Researcher: The target is a bacterial four helix bundle protein: MNQLEMKRRTKEFAKEIIRLCRKLPNSREGRLIGDQIFRSGTSVAANYRSACRGRSKAEFISKLSIVEEEADETLFWLEVITEMKVLKCEKLDELMRENDEILAIVVASIKTAKRSKDPGPEDPALNSPQRGGVYLRLPME

The starting binder is an antibody Fv: VH: QVQLVQSGAEVKKPGASVKVSCKAFGYALIKYFVHWVRQAPGQGLEWVGWIRFNNGDTRYAQKFQGRVTMTRDTSISTAYMELSRLRSDDTAVYYCARYGGFSPEPSSGYWGQGTMVTVSS VL: DIQMTQSPSSVSASVGDRVTIACQASQSIEDDLNWYQQRPGKAPQLLIYKASRLASGVPSRFSGSGSGTDFTLTINSLQPEDFATYYCQQTDDYPYTFGGGTKLEIK

The predicted pose of the binder on its target:
Amino acid sequence: MNQLEMKRRTKEFAKEIIRLCRKLPNSREGRLIGDQIFRSGTSVAANYRSACRGRSKAEFISKLSIVEEEADETLFWLEVITEMKVLKCEKLDELMRENDEILAIVVASIKTAKRSKDPGPEDPALNSPQRGGVYLRLPME
Amino acid sequence: QVQLVQSGAEVKKPGASVKVSCKAFGYALIKYFVHWVRQAPGQGLEWVGWIRFNNGDTRYAQKFQGRVTMTRDTSISTAYMELSRLRSDDTAVYYCARYGGFSPEPSSGYWGQGTMVTVSS
Amino acid sequence: DIQMTQSPSSVSASVGDRVTIACQASQSIEDDLNWYQQRPGKAPQLLIYKASRLASGVPSRFSGSGSGTDFTLTINSLQPEDFATYYCQQTDDYPYTFGGGTKLEIK
């Protein structure tokens, strides 16, 4: 699975989440769950795209960890919709299977990136024309 | 490889019921929906409904509501479709199909061989 | 119910020809459209899903396009095995309705 194909795949997943939200009932749980899954499901694609533009191994791993978190939250909401029968549609199970596969690919990508022995071009200290120095950051938290 | 094998042809009289089986080989159906589609001789395809294999939830086309019952037996990886109060216009080949994945596989990727049901007096 | 209208109902063509089959939905189905090939006496087989995506193992001479209400299946450079009946199906809303079919015959 290359990054171009994965970008396309996560974008299609986000579109299907949006289409699912259109089919949720106009009830309290439909609207409230819809808001949550809309955010988390679309964030999978947005953050994967951001991860592919990362300038270092550390940045790539950090961004993919966000993708993993958002994909796991999306799966949680799909499970809730199914188990509580908020919507009775076979596309829910299809989305859950695709979500699992995206999660598996992201987890594998993180493992591979952590095991790379090369200081790659994604290291912001070494190899980015737009980011070719050390990030200056204020201490957070 | 997934293979769906259906029960043999049936000849029934008007007013009777028929129960068609669809047994999966090679993969468990537990994560999938089984769709049923029929085709009258010389005619097009008509969606009948689905059953969610893991919990038995069903959805039927309105045309069949009240006459069709879909069930499954998870222990033998088999789905069933029963159609009651048969009429001559229920004469058709009945197909089961496994619901496929989003990517890279399609939502309707694997079909049984079909079961001919003939309703005649 | 969403009505699916296929045209033409039949077409005669030669090996090597390019054939285009149309499918129109009575309301927007976005890209929730499948194309199937059915050879005589056989179960349908999926060719295209989500309007434009080739199913696994389908030759690249098959392609699908369209969104909303108007959809097209194109077969480039027909082969002898392509003479069959073709169906579209919407999967946007229940019941999942099919088009009436297009029979592709050898000229």

Where do they meet?

Modeller: At a highly charged surface. Numbering is sequential along each chain; H: and L: mark the binder's heavy and light chains, and target residues have no prefix. The heavy chain covers the loop bearing Lys85 and Lys88 and the helix from Glu90 to Glu98. The light chain reaches Glu90, Lys91 and a helical stretch from Glu12 to Lys23. All structures and binding outcomes here are computed, and none is confirmed by measurement.

Researcher: With the starting design as the reference, explain how asparagine in place of H:Phe33 changes binding.

Modeller: It sharply erodes predicted binding. This CDR-H1 ring rests against Glu90 and Asp93. Losing that packing may be costly in this setting, but the variant has no reliable modelled position.

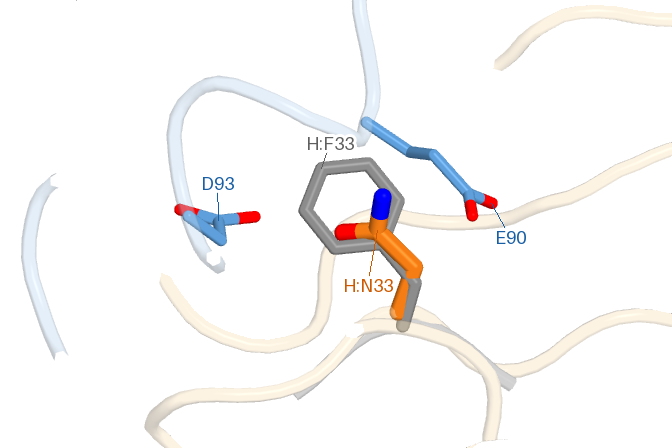
Asparagine in place of H:Phe33, with the old side chain gray, the new one orange, and target residues Glu90 and Asp93 blue. Here and below, any dashes link polar atoms that lie close in one sampled model; the text goes by what most predictions agree on, which may be fewer bonds.

Researcher: Tell me what asparagine in place of H:Arg52 does to affinity.

Modeller: It lowers predicted affinity. The CDR-H2 arginine forms a salt bridge with Asp93. The new contacts are uncertain, but a short, neutral amide cannot supply that charge pairing.

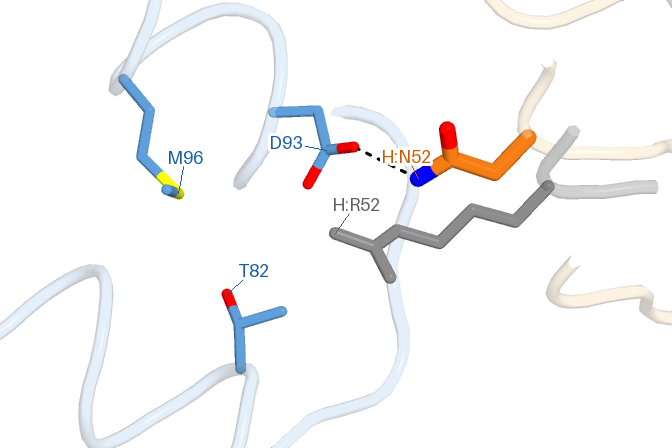
Asparagine in place of H:Arg52, with target Thr82, Asp93 and Met96.

Researcher: Would you expect arginine in place of L:Asp92 to destabilise the complex?

Modeller: Yes, I expect it to, severely. This CDR-L3 residue hydrogen-bonds to Lys23 through its backbone. The variant cannot be placed confidently, though a positive charge near Lys23 and Lys91 plausibly repels them.

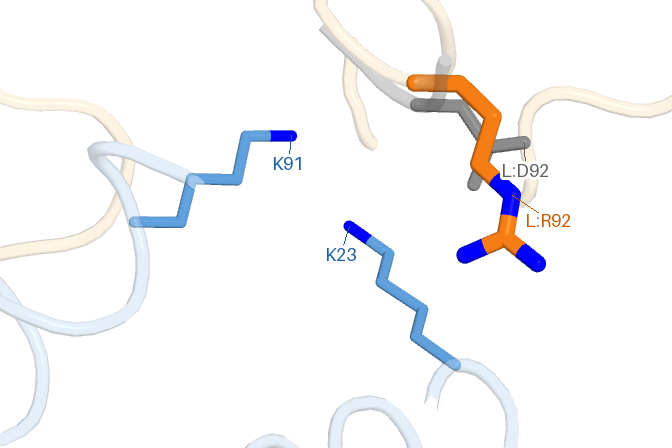
Arginine in place of L:Asp92, with target Lys23 and Lys91.

Researcher: How does aspartate in place of H:Tyr32 change binding?

Modeller: It weakens modelled binding. The CDR-H1 tyrosine lies against Arg97. Aspartate's position is unresolved, but its opposite charge apparently does not make up for the ring's broad surface.

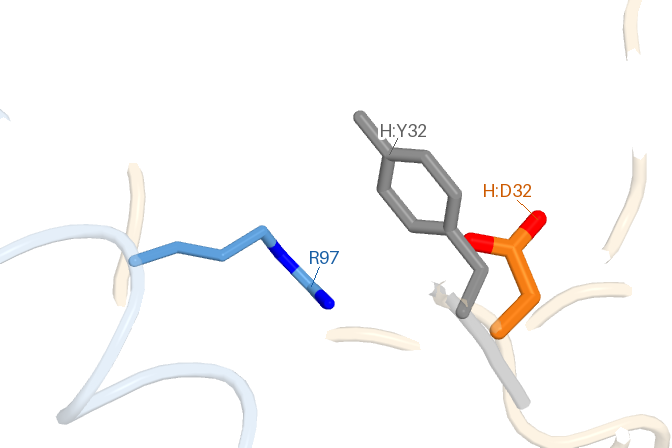
Aspartate in place of H:Tyr32, with target Arg97.

Researcher: What do lysine in place of H:Phe33 and histidine in place of H:Gly100 together do to affinity?

Modeller: They lower predicted affinity greatly. H:Phe33 contacts Glu90 and Asp93, while H:Gly100 in CDR-H3 just grazes Glu94. Lost packing or crowding at the glycine could be responsible, but the new arrangement is uncertain and this step does not separate the changes.

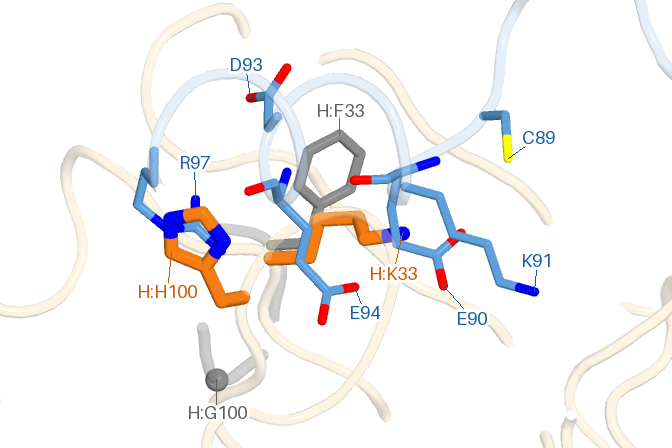
Lysine in place of H:Phe33 and histidine in place of H:Gly100, overlaid on the reference pose with target Glu90, Asp93 and Glu94.

Researcher: Would phenylalanine in place of L:Lys50 destabilise the complex?

Modeller: Yes, it is predicted to be far less stable. The CDR-L2 lysine pairs with Glu16 while sitting near the like-charged Arg19. Without a dependable structure for the variant, I can only infer that the salt bridge outweighs that repulsion.

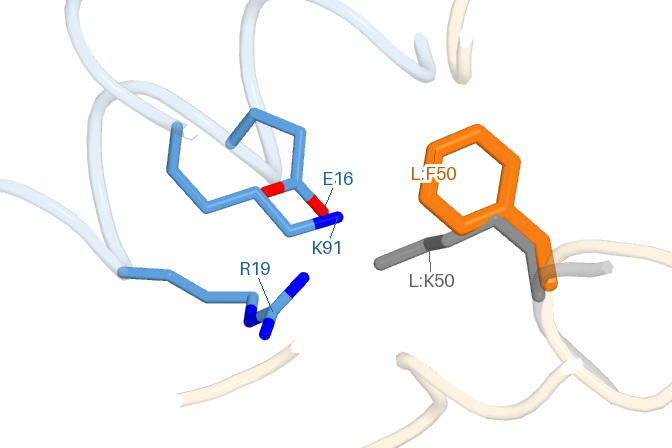
Phenylalanine in place of L:Lys50, with target Glu16, Arg19 and Lys91.

Researcher: Explain briefly how tyrosine in place of H:Lys31 changes binding.

Modeller: It erodes predicted binding. This CDR-H1 residue bonds to Arg97 through its backbone, which tyrosine could also do. The variant's placement is unclear, and the contacts do not explain the loss.

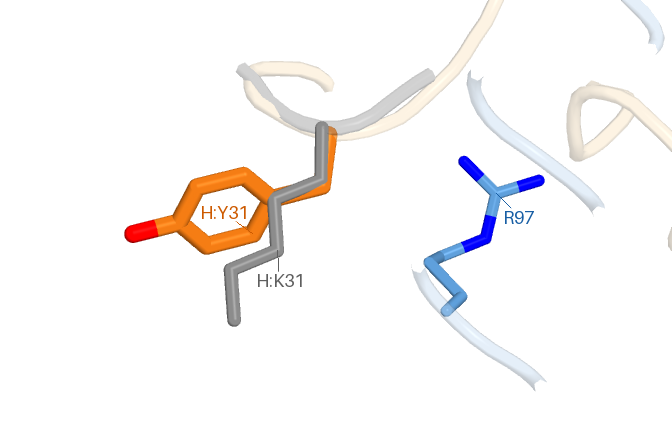
Tyrosine in place of H:Lys31, overlaid on the reference pose with target Arg97.

Researcher: Tell me what methionine in place of H:Trp50 does to affinity.

Modeller: Computed affinity falls steeply. The CDR-H2 tryptophan presses against Lys88. No trustworthy pose emerges for methionine, but a thin, flexible chain probably supports the lysine less well than a flat ring.

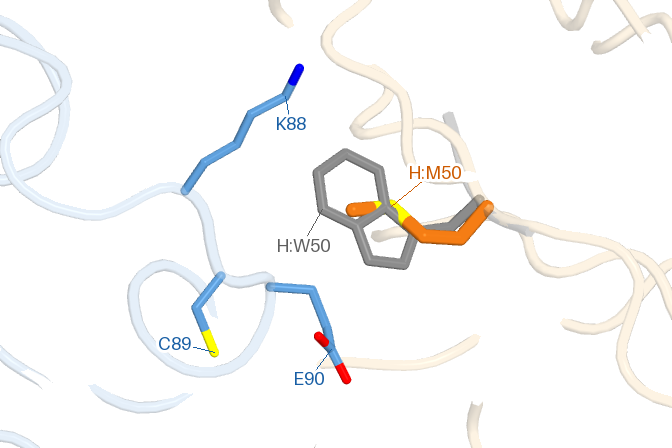
Methionine in place of H:Trp50, overlaid on the reference pose with target Lys88, Cys89 and Glu90.

Researcher: Would you expect tyrosine in place of H:Asp57 to destabilise the complex?

Modeller: Yes, the predicted loss is large. This CDR-H2 aspartate makes a salt bridge with Lys85 in the target's loop. Removing its charge is the likely cause, although tyrosine's contacts remain unknown.

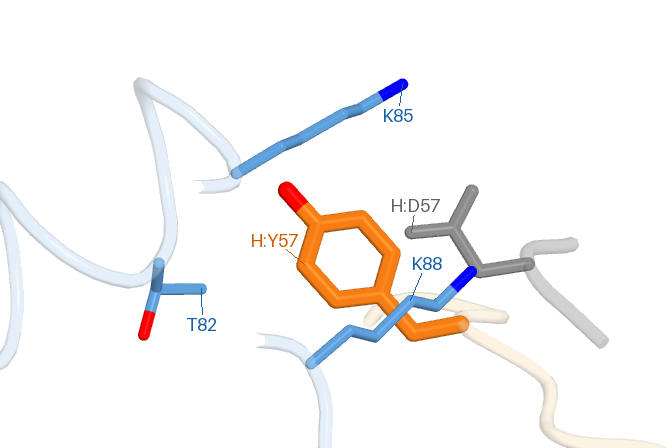
Tyrosine in place of H:Asp57, with target Thr82, Lys85 and Lys88.

Researcher: How does phenylalanine in place of H:Tyr99 change binding?

Modeller: It boosts predicted binding, and this variant becomes the reference. The CDR-H3 tyrosine only brushes Glu90 and Glu94, and phenylalanine, lacking the hydroxyl, makes no lasting target contact. Elsewhere, an unfavourable approach of L:Asp32 to Glu16 disappears, but so do L:Arg53's packing against Glu12 and a hydrogen bond from L:Tyr94 to Glu90. The benefit may be indirect; the contacts do not settle it.

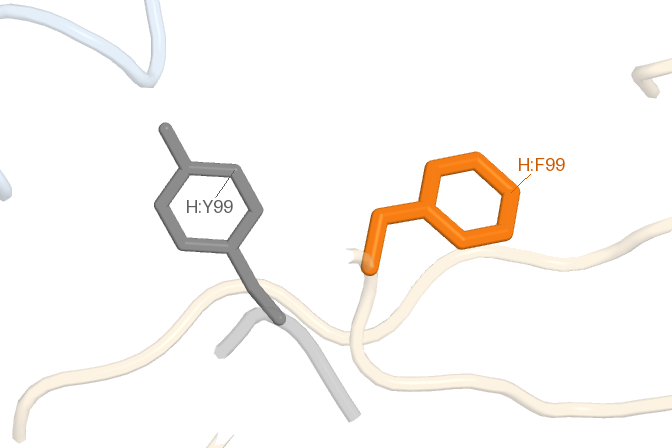
Phenylalanine in place of H:Tyr99, with the old binder overlaid on the new pose and no target residue close enough to draw.

Researcher: What does leucine in place of L:Tyr94 do to affinity?

Modeller: It lowers predicted affinity greatly. The CDR-L3 tyrosine hydrogen-bonds to Glu90's backbone, whereas leucine has no hydroxyl and finds no consistent contact. H:Thr58 also loses its backbone bond to Lys88, and L:Asp32 again approaches Glu16, suggesting that the tyrosine helps seat both chains.

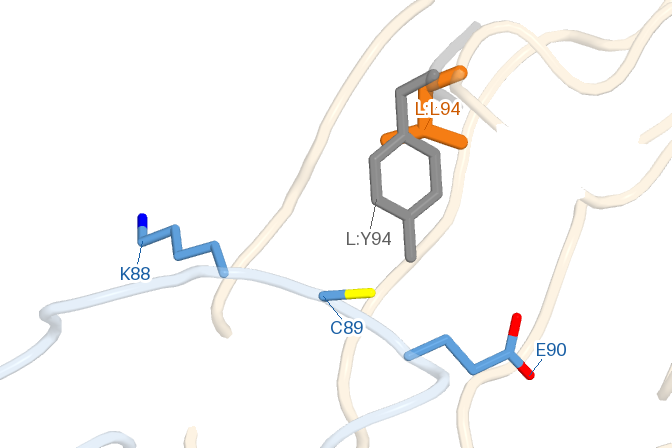
Leucine in place of L:Tyr94, with target Lys88, Cys89 and Glu90.

Researcher: Would tyrosine in place of H:His35 destabilise the complex?

Modeller: Yes, modelled stability drops sharply. In the reference, this CDR-H1 histidine hydrogen-bonds to Glu90. The larger tyrosine may not fit, though its geometry is too uncertain to say.

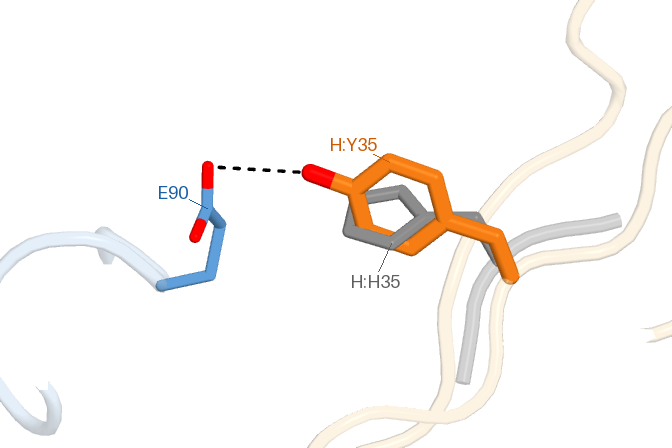
Tyrosine in place of H:His35, with target Glu90.

Researcher: Explain how asparagine in place of H:Phe33, together with arginine in place of H:Asn54, changes binding.

Modeller: The pair boosts predicted binding, and both enter the reference. H:Asn33 keeps the packing against Glu90 and hydrogen-bonds to Asp93. In CDR-H2, H:Arg54 forms a salt bridge with Asp93, where asparagine has no regular contact. H:Lys31 gains a salt bridge to Asp100, and H:Arg52 gains packing against Thr82 and a bond to Cys89's backbone.

H:Asn33 alone fares badly in the starting design, so its effect appears to depend on context. Both H:Arg54 and H:Phe99 now accompany it, and no single change can take the credit.

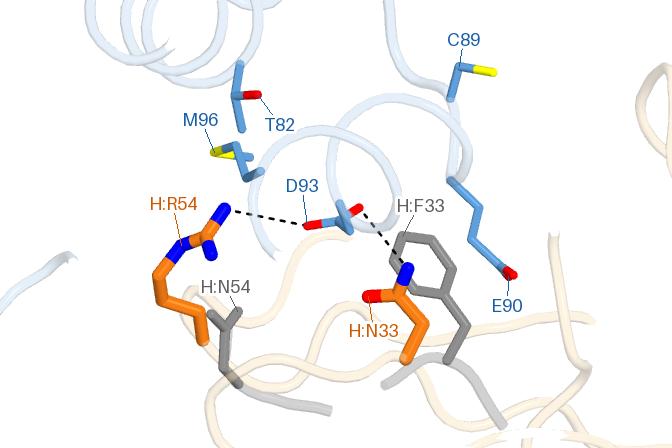
Asparagine in place of H:Phe33 and arginine in place of H:Asn54, with target Thr82, Cys89, Glu90 and Asp93.

Researcher: Tell me what asparagine in place of H:Lys31 does to affinity.

Modeller: It leaves predicted affinity about the same, so the reference keeps lysine. Asparagine preserves the backbone bond and packing with Arg97 but loses the Asp100 salt bridge, which therefore seems to contribute little.

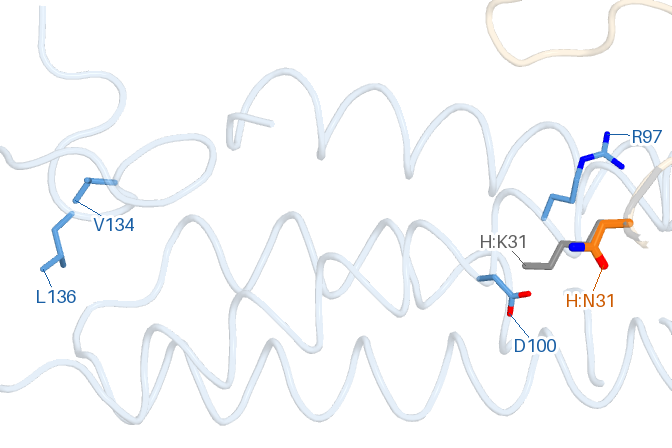
Asparagine in place of H:Lys31, with target Arg97, Asp100, Val134 and Leu136.

Researcher: Would you expect serine in place of H:Pro106 to destabilise the complex?

Modeller: No, it is predicted to be far more stable, and serine joins the reference. The CDR-H3 proline has no persistent target contact, while serine hydrogen-bonds to Glu94. H:Phe102 gains a backbone bond to Glu94, H:Asn33 bonds to Glu90's backbone, and H:Trp50 settles against Glu90. Removing the rigid proline may let the loop fit better. The gain comes despite losing the H:His35 bond to Glu90 and the H:Arg54 bridge to Asp93.

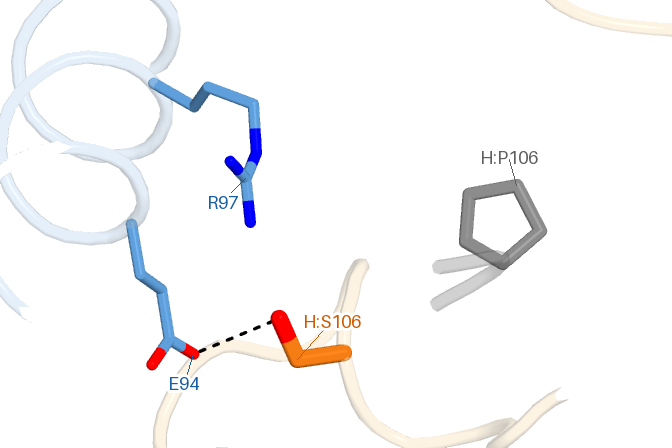
Serine in place of H:Pro106, with the old binder overlaid on the new pose beside target Glu94 and Arg97.

Researcher: How do tryptophan in place of H:Pro104 and tyrosine in place of H:Ser106 change binding?

Modeller: They erode predicted binding. In CDR-H3, proline sits against Arg9, which tryptophan scarcely reaches. Tyrosine trades serine's Glu94 hydrogen bond for packing against Glu94 and Arg97 and a bond to Arg97. H:Asp57 also loses its packing against Lys88. The added bulk may suit this loop poorly, but either change could be responsible.

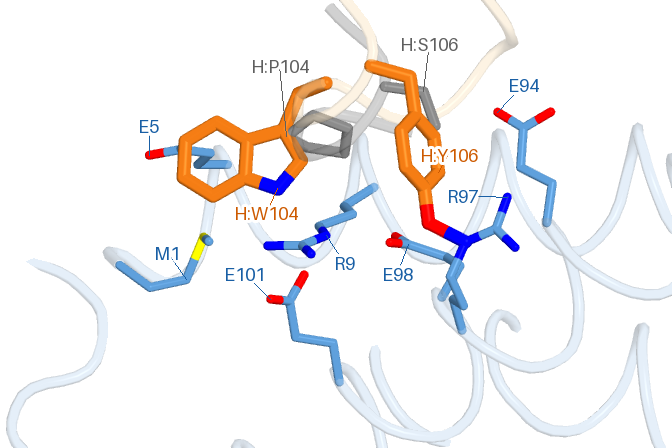
Tryptophan in place of H:Pro104 and tyrosine in place of H:Ser106, with target Arg9, Glu94 and Arg97.

Researcher: Which design ranks best overall?

Modeller: The one carrying H:Asn33, H:Arg54, H:Phe99 and H:Ser106, predicted to bind far better than the start: VH: QVQLVQSGAEVKKPGASVKVSCKAFGYALIKYNVHWVRQAPGQGLEWVGWIRFRNGDTRYAQKFQGRVTMTRDTSISTAYMELSRLRSDDTAVYYCARFGGFSPESSSGYWGQGTMVTVSS VL: DIQMTQSPSSVSASVGDRVTIACQASQSIEDDLNWYQQRPGKAPQLLIYKASRLASGVPSRFSGSGSGTDFTLTINSLQPEDFATYYCQQTDDYPYTFGGGTKLEIK

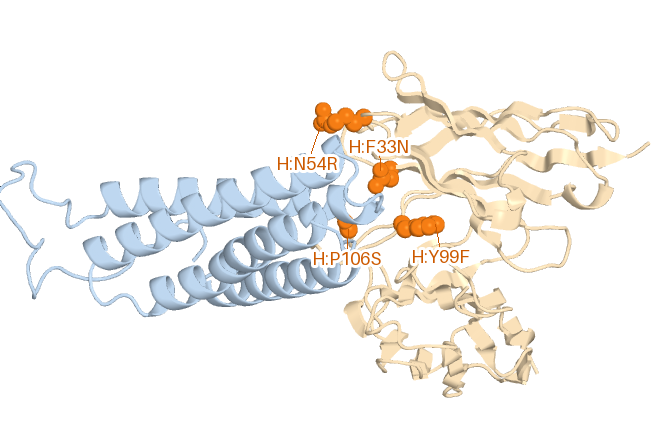
The whole final complex, with the target pale blue, the binder pale orange, and side chains that differ from the start as orange spheres.

Researcher: What does this target want from a binder?

Modeller: The predictions favour hydrogen-bond donors and positive charge along the acidic stretch of Glu90, Asp93 and Glu94. H:Arg52, H:Ser106 and L:Tyr94 provide these, with H:His35 fitting against Glu90. H:Asn33 also serves, but is favoured here only alongside H:Arg54 and H:Phe99. Around that centre, they favour opposite charges: H:Asp57 for Lys85, L:Lys50 for Glu16 and L:Asp92 for Lys23. Aromatic rings suit the target's long basic side chains, with H:Tyr32 against Arg97 and H:Trp50 against Lys88. H:Phe102 and L:Tyr96 also line the interface, though no step tests them.

The predictions argue against removing those charges or rings, against tyrosine in place of H:Lys31 or H:His35, and against putting large aromatics in place of H:Pro104 and H:Ser106 together.